# Designing a minibinder against a fungal transposase domain

The target was a Tc5 transposase DNA-binding domain-containing protein from Hirsutella rhossiliensis: MTEIRDQSIPREERVLLAVKAYQQGQFDSTHKAATAYDIPHSTVSGRLRGARPRRDAQMNNRKLTATEETALVQWVLSMDERGMPPTVVYTRRMANLLLSERGQETVGENWVRKFVGRHDEIKAKYSSI

The starting design was a three-helix minibinder of 69 residues: MSEEERKDMEEAMREMMEILLPILREAIKKGRIELAEKIIEEMMSMFMEMGGDPETFYRILKEVIEENQ

The site centred on the target's hydrophobic W75, M94, L97 and L98, bordered by R82, M84, Y90, R93 and E101. Binder helices 1 and 2 covered this surface, with further contacts near the target's N-terminus. All structures and changes in binding came from a model's predictions for each variant, not from measurements. Mutations always refer to the binder, and each variant was compared with the baseline, the best design up to that point.

## Contacts near the target's R82, M84 and E101

M9V shortened a helix 1 residue that only grazed the target's M84. The mutation rendered the binder more potent in the prediction, and was carried forward. Valine also made only marginal contact with M84, so the contacts did not explain the gain.

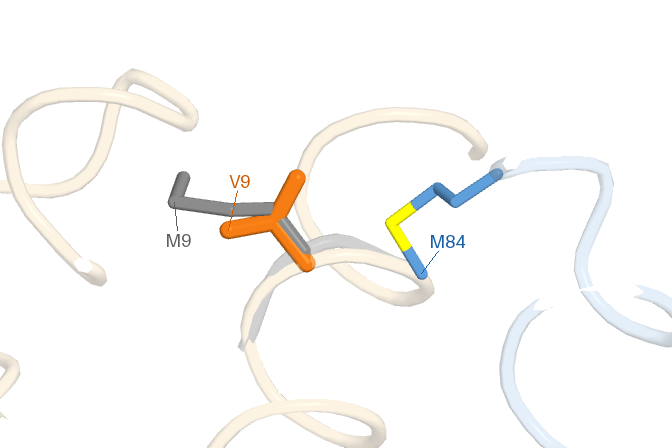
M9V near the target's M84, with the old side chain in gray, the new one in orange and target residues in blue. In every panel, a dashed line is a polar contact in that particular model; the discussion ignores those that don't recur across predictions.

L35K put a charge on helix 2, where leucine had rested against the target's S100 and E101. When the binder took it on, the result was a predicted loss of binding. Lysine touched E101 without forming a salt bridge and no longer reached S100, while several contacts shifted elsewhere. Leucine's compact packing may have suited this spot better.

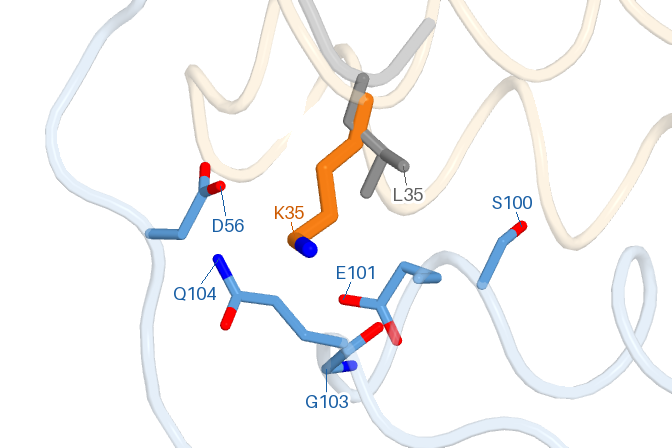
L35K with the target's D56, S100, E101, G103 and Q104.

E4K/D8N/E26R changed three positions on helix 1. The binder's E4 had no lasting target contact, D8 lay against the target's R82, and E26 sat near the like-charged target residue E101. This variant gained predicted affinity and became the baseline. K4 remained out of contact, N8 added a hydrogen bond to the backbone of R82, and R26 formed a salt bridge with E101, which the binder's K30 gave up. Relieving charge repulsion plausibly helped, but no mutation was tested alone.

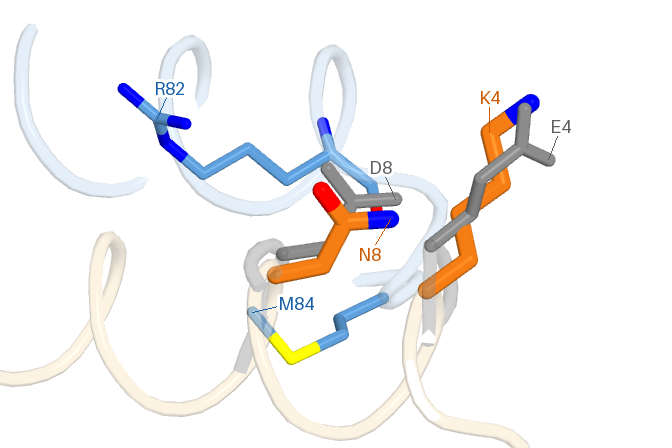
D8N and E4K with the target's R82 and M84.

## Helix 1 over the target's W75

I19L/R26E/L35K altered the binder's contacts with the target's W75 and M94 (from I19), E101 (from R26) and S100 (from L35). Given these mutations, the binder was expected to bind far worse. Its pose shifted, L19 additionally reached A71 and L98, and K35 hydrogen-bonded to the backbone of S100. E26 again faced a like charge, although the binder's K30 and R32 now formed salt bridges with E101. Any of the mutations could have contributed to the loss.

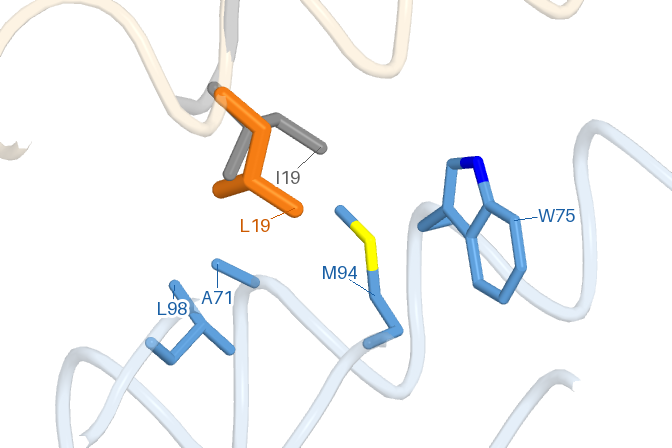
I19L with the target's A71, W75, M94 and L98.

I19Y placed an aromatic ring where isoleucine had touched the target's W75 and M94. It rendered the binder much less potent in the model. Tyrosine contacted A71 and W75 but lost M94, suggesting that this hydrophobic spot was sensitive to side-chain shape.

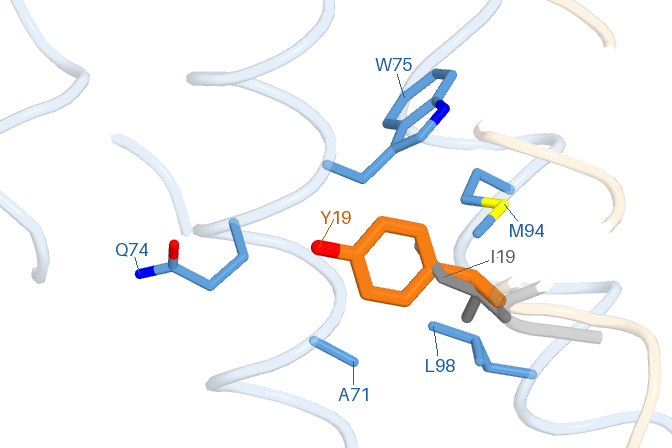
I19Y with the target's A71, Q74, W75, M94 and L98.

## The flanks of helices 1 and 2

E37W replaced a helix 2 glutamate that lay against the target's K20. The computed result was essentially no change in binding, so the baseline stood. The pose moved and tryptophan found no stable partner, which suggested that the K20 contact mattered little.

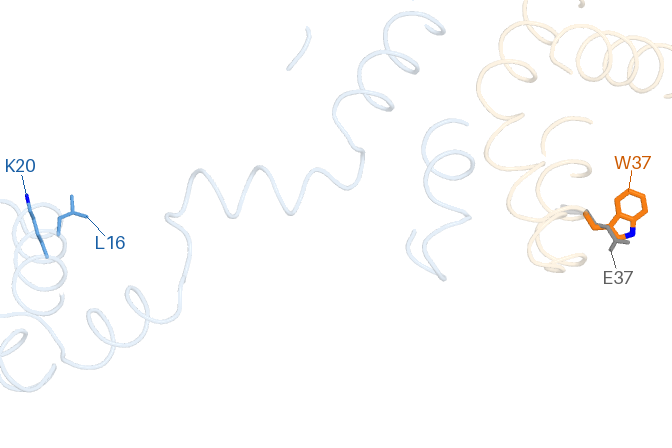
E37W with the target's L16 and K20.

I23V trimmed a helix 1 residue in contact with the target's L98 and E101. The variant roughly kept its predicted affinity and was not adopted. Valine retained L98 but lost E101, which the binder's K30 and L35 now engaged. Keeping the hydrophobic contact may have been enough.

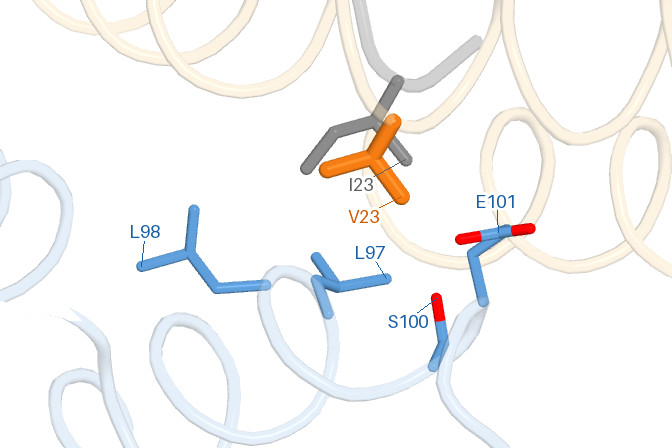
I23V with the target's L97, L98, S100 and E101.

I28V made the same trim late in helix 1, beside the target's E12 and L16. With it, the binder was expected to bind much as before, and the baseline was kept. Valine touched only E12, so the contact with L16 appeared dispensable.

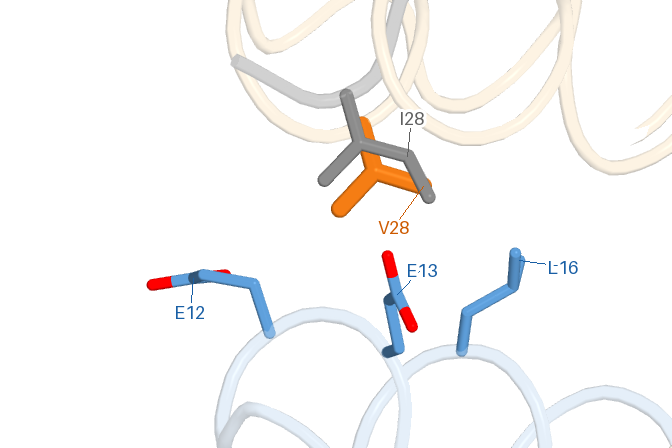
I28V with the target's E12, E13 and L16.

M50R introduced a charge where a helix 2 methionine had leaned on the target's Y90. It left the binder neither clearly more nor less potent in the prediction, and was set aside. In a shifted pose, arginine lay against M84 instead, perhaps trading one modest contact for another.

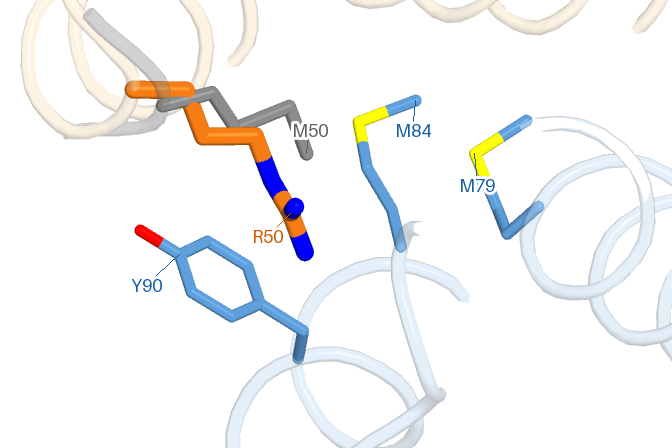
M50R with the target's M79, M84 and Y90.

I33F enlarged a helix 2 residue that had merely brushed the target's R47. The modelled result was no appreciable change in binding, and isoleucine stayed. Phenylalanine did settle against R47, but this contact lay away from the central patch and apparently added little.

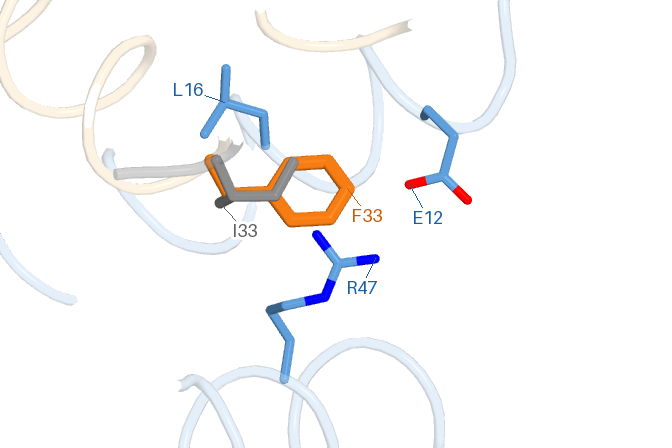
I33F with the target's E12, L16 and R47.

## The central patch and its polar border

N8Y/I19W/E49G changed three contacts at once. The binder's N8 had hydrogen-bonded to the backbone of the target's R82, I19 had touched W75 and M94, and E49 had bonded to Y90 and paired with R93. The variant lost a great deal of predicted affinity. The model could not place it reliably, so no new contacts could be read. Added bulk, lost polar bonds and a helix-weakening glycine were all possible causes.

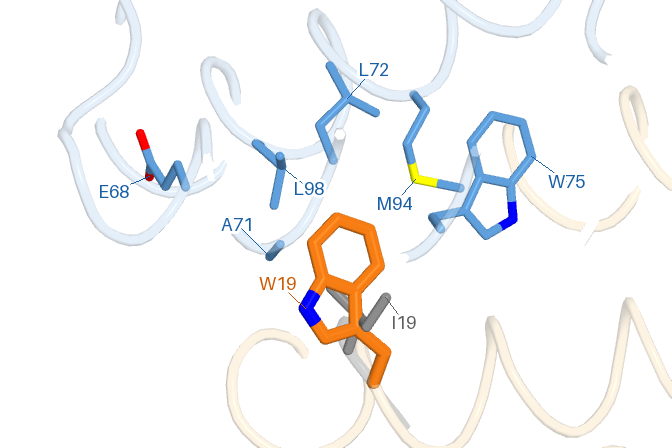
I19W with the target's E68, A71, L72, W75, M94 and L98.

E42Q neutralized a helix 2 residue that formed a salt bridge with the target's R93 and touched L97. Given this mutation, the binder was predicted to bind worse. Glutamine kept the L97 contact but lost the salt bridge. Since the two side chains are similar in size, charge was the likely difference.

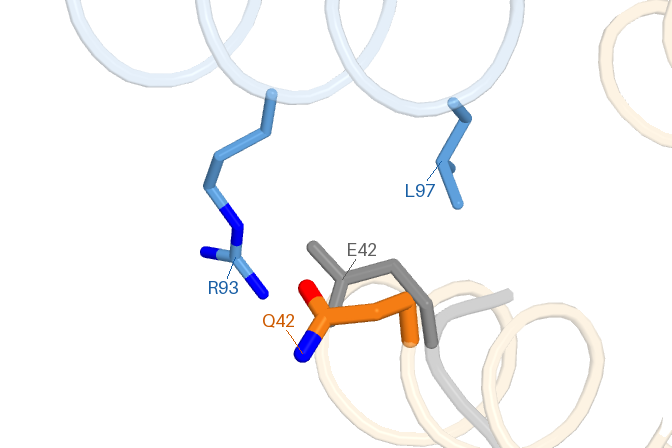
E42Q with the target's R93 and L97.

E11W replaced a helix 1 glutamate lying against the target's R82. It rendered the binder less potent in the model. Tryptophan touched both S78 and R82, but the binder's E15 lost its hydrogen bond to S78 and its salt bridge with R82. The ring probably displaced polar bonds worth more than its own packing.

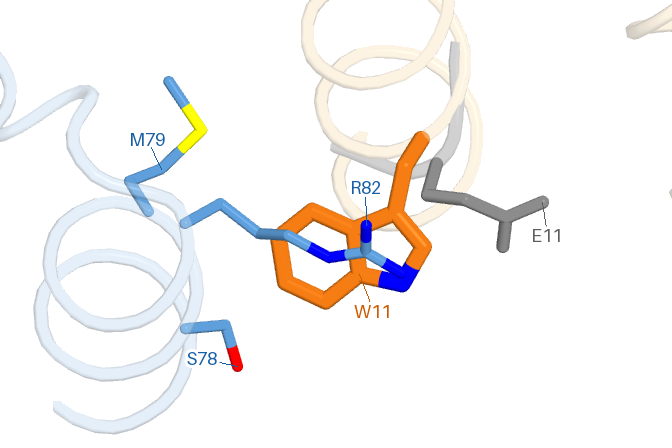
E11W with the target's S78, M79 and R82.

I19M put a flexible chain in place of the isoleucine on the target's W75 and M94. The predicted result was a loss of binding. Methionine kept both partners and added A71 and L98, so wider contact was not sufficient. Every variant that replaced I19 had fared worse, consistent with a preference for isoleucine's β-branched shape, although only tyrosine and methionine were tested alone.

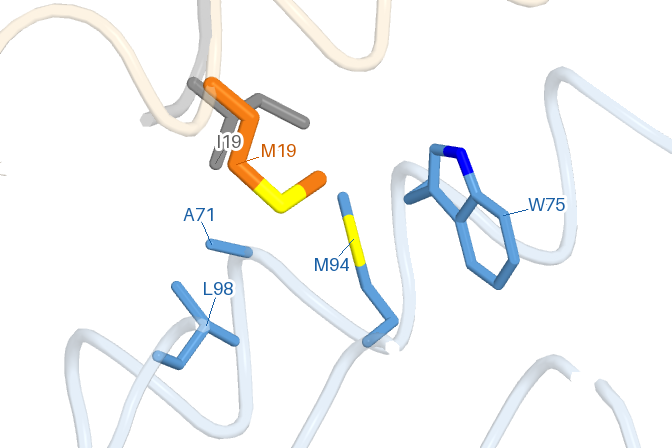
I19M with the target's A71, W75, M94 and L98.

M16F/L20F/I33T changed two central residues and a peripheral one. The binder's M16 had touched the target's W75 and M94, L20 had touched M94, L97 and L98, and I33 had skimmed R47. The variant's computed affinity fell sharply. F16 kept the same partners, F20 lost L97, and T33 made no lasting contact. The binder's I19 also slid off M94 toward A71 and Q74. The rings may have crowded the centre, though the mutations were not separated.

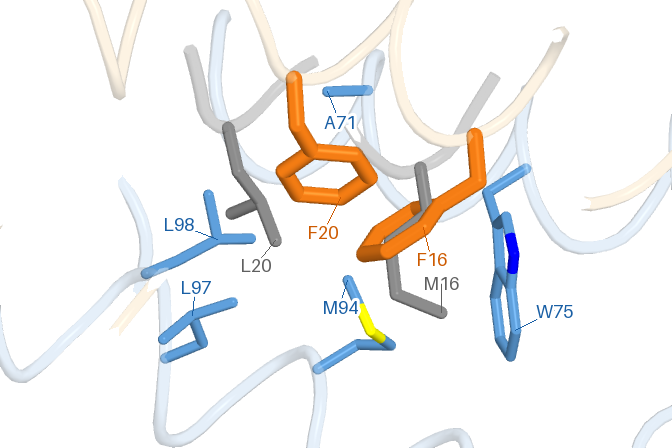
L20F and M16F with the target's A71, W75, M94, L97 and L98.

A12L enlarged a helix 1 alanine that touched only the target's M84. Given this mutation, the binder was expected to bind better, and it became the baseline. The pose adjusted, and leucine nestled against W75, S78, M79 and M84, with a backbone hydrogen bond to W75. The binder's I19 also regained A71. Leucine probably filled a largely hydrophobic space that alanine had left open.

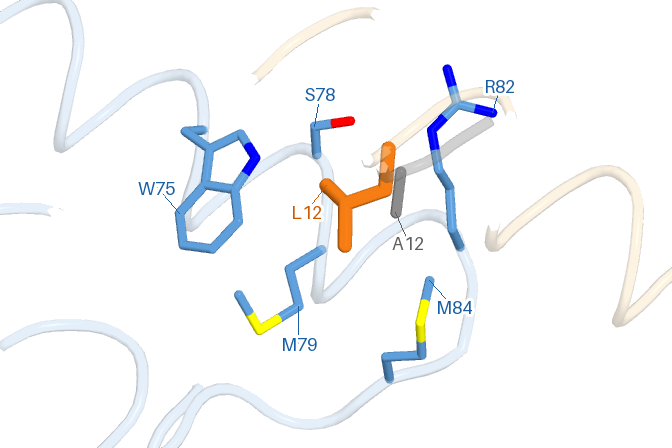
A12L with the target's W75, S78, M79, R82 and M84.

## The complex as a whole

The best design carried E4K/D8N/M9V/A12L/E26R. It was predicted to bind far better than the starting design, with a confidently modelled interface.

Its sequence was: MSEKERKNVEELMREMMEILLPILRRAIKKGRIELAEKIIEEMMSMFMEMGGDPETFYRILKEVIEENQ

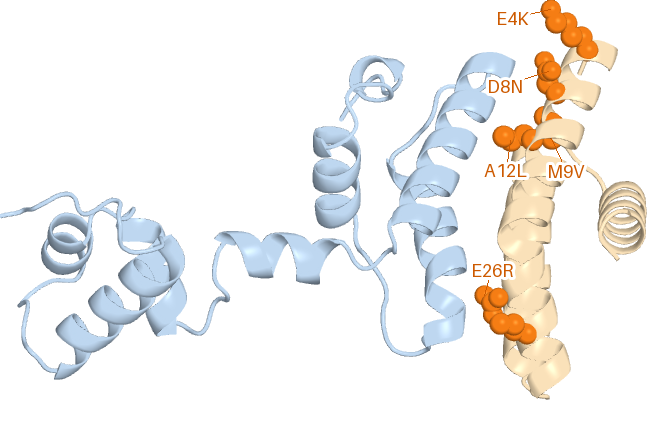
The final complex, with the target in pale blue, the binder in pale orange and side chains that differ from the start as orange spheres.

The predictions favored a hydrophobic, non-aromatic face on helix 1. Leucine at binder position 12 fitted beside the target's W75, M79 and M84, while M16, I19 and L20 together covered W75, M94, L97 and L98. Valine was preferred to methionine at position 9, for no evident reason.

Around this face, the predictions favored matched polar partners: the binder's E42 and E49 at the target's R93, and E15 at S78 and R82. N8 at the backbone of R82 and R26 opposite E101 also belonged to the best design, though their benefit was seen only as part of a group. Binder positions 23, 28, 33, 37 and 50 tolerated the substitutions tried alone. The changes the predictions disfavored were replacing I19, neutralizing E42, placing lysine at 35 or tryptophan at 11, and, less certainly, putting rings at 16 and 20 or an acid opposite the target's E101.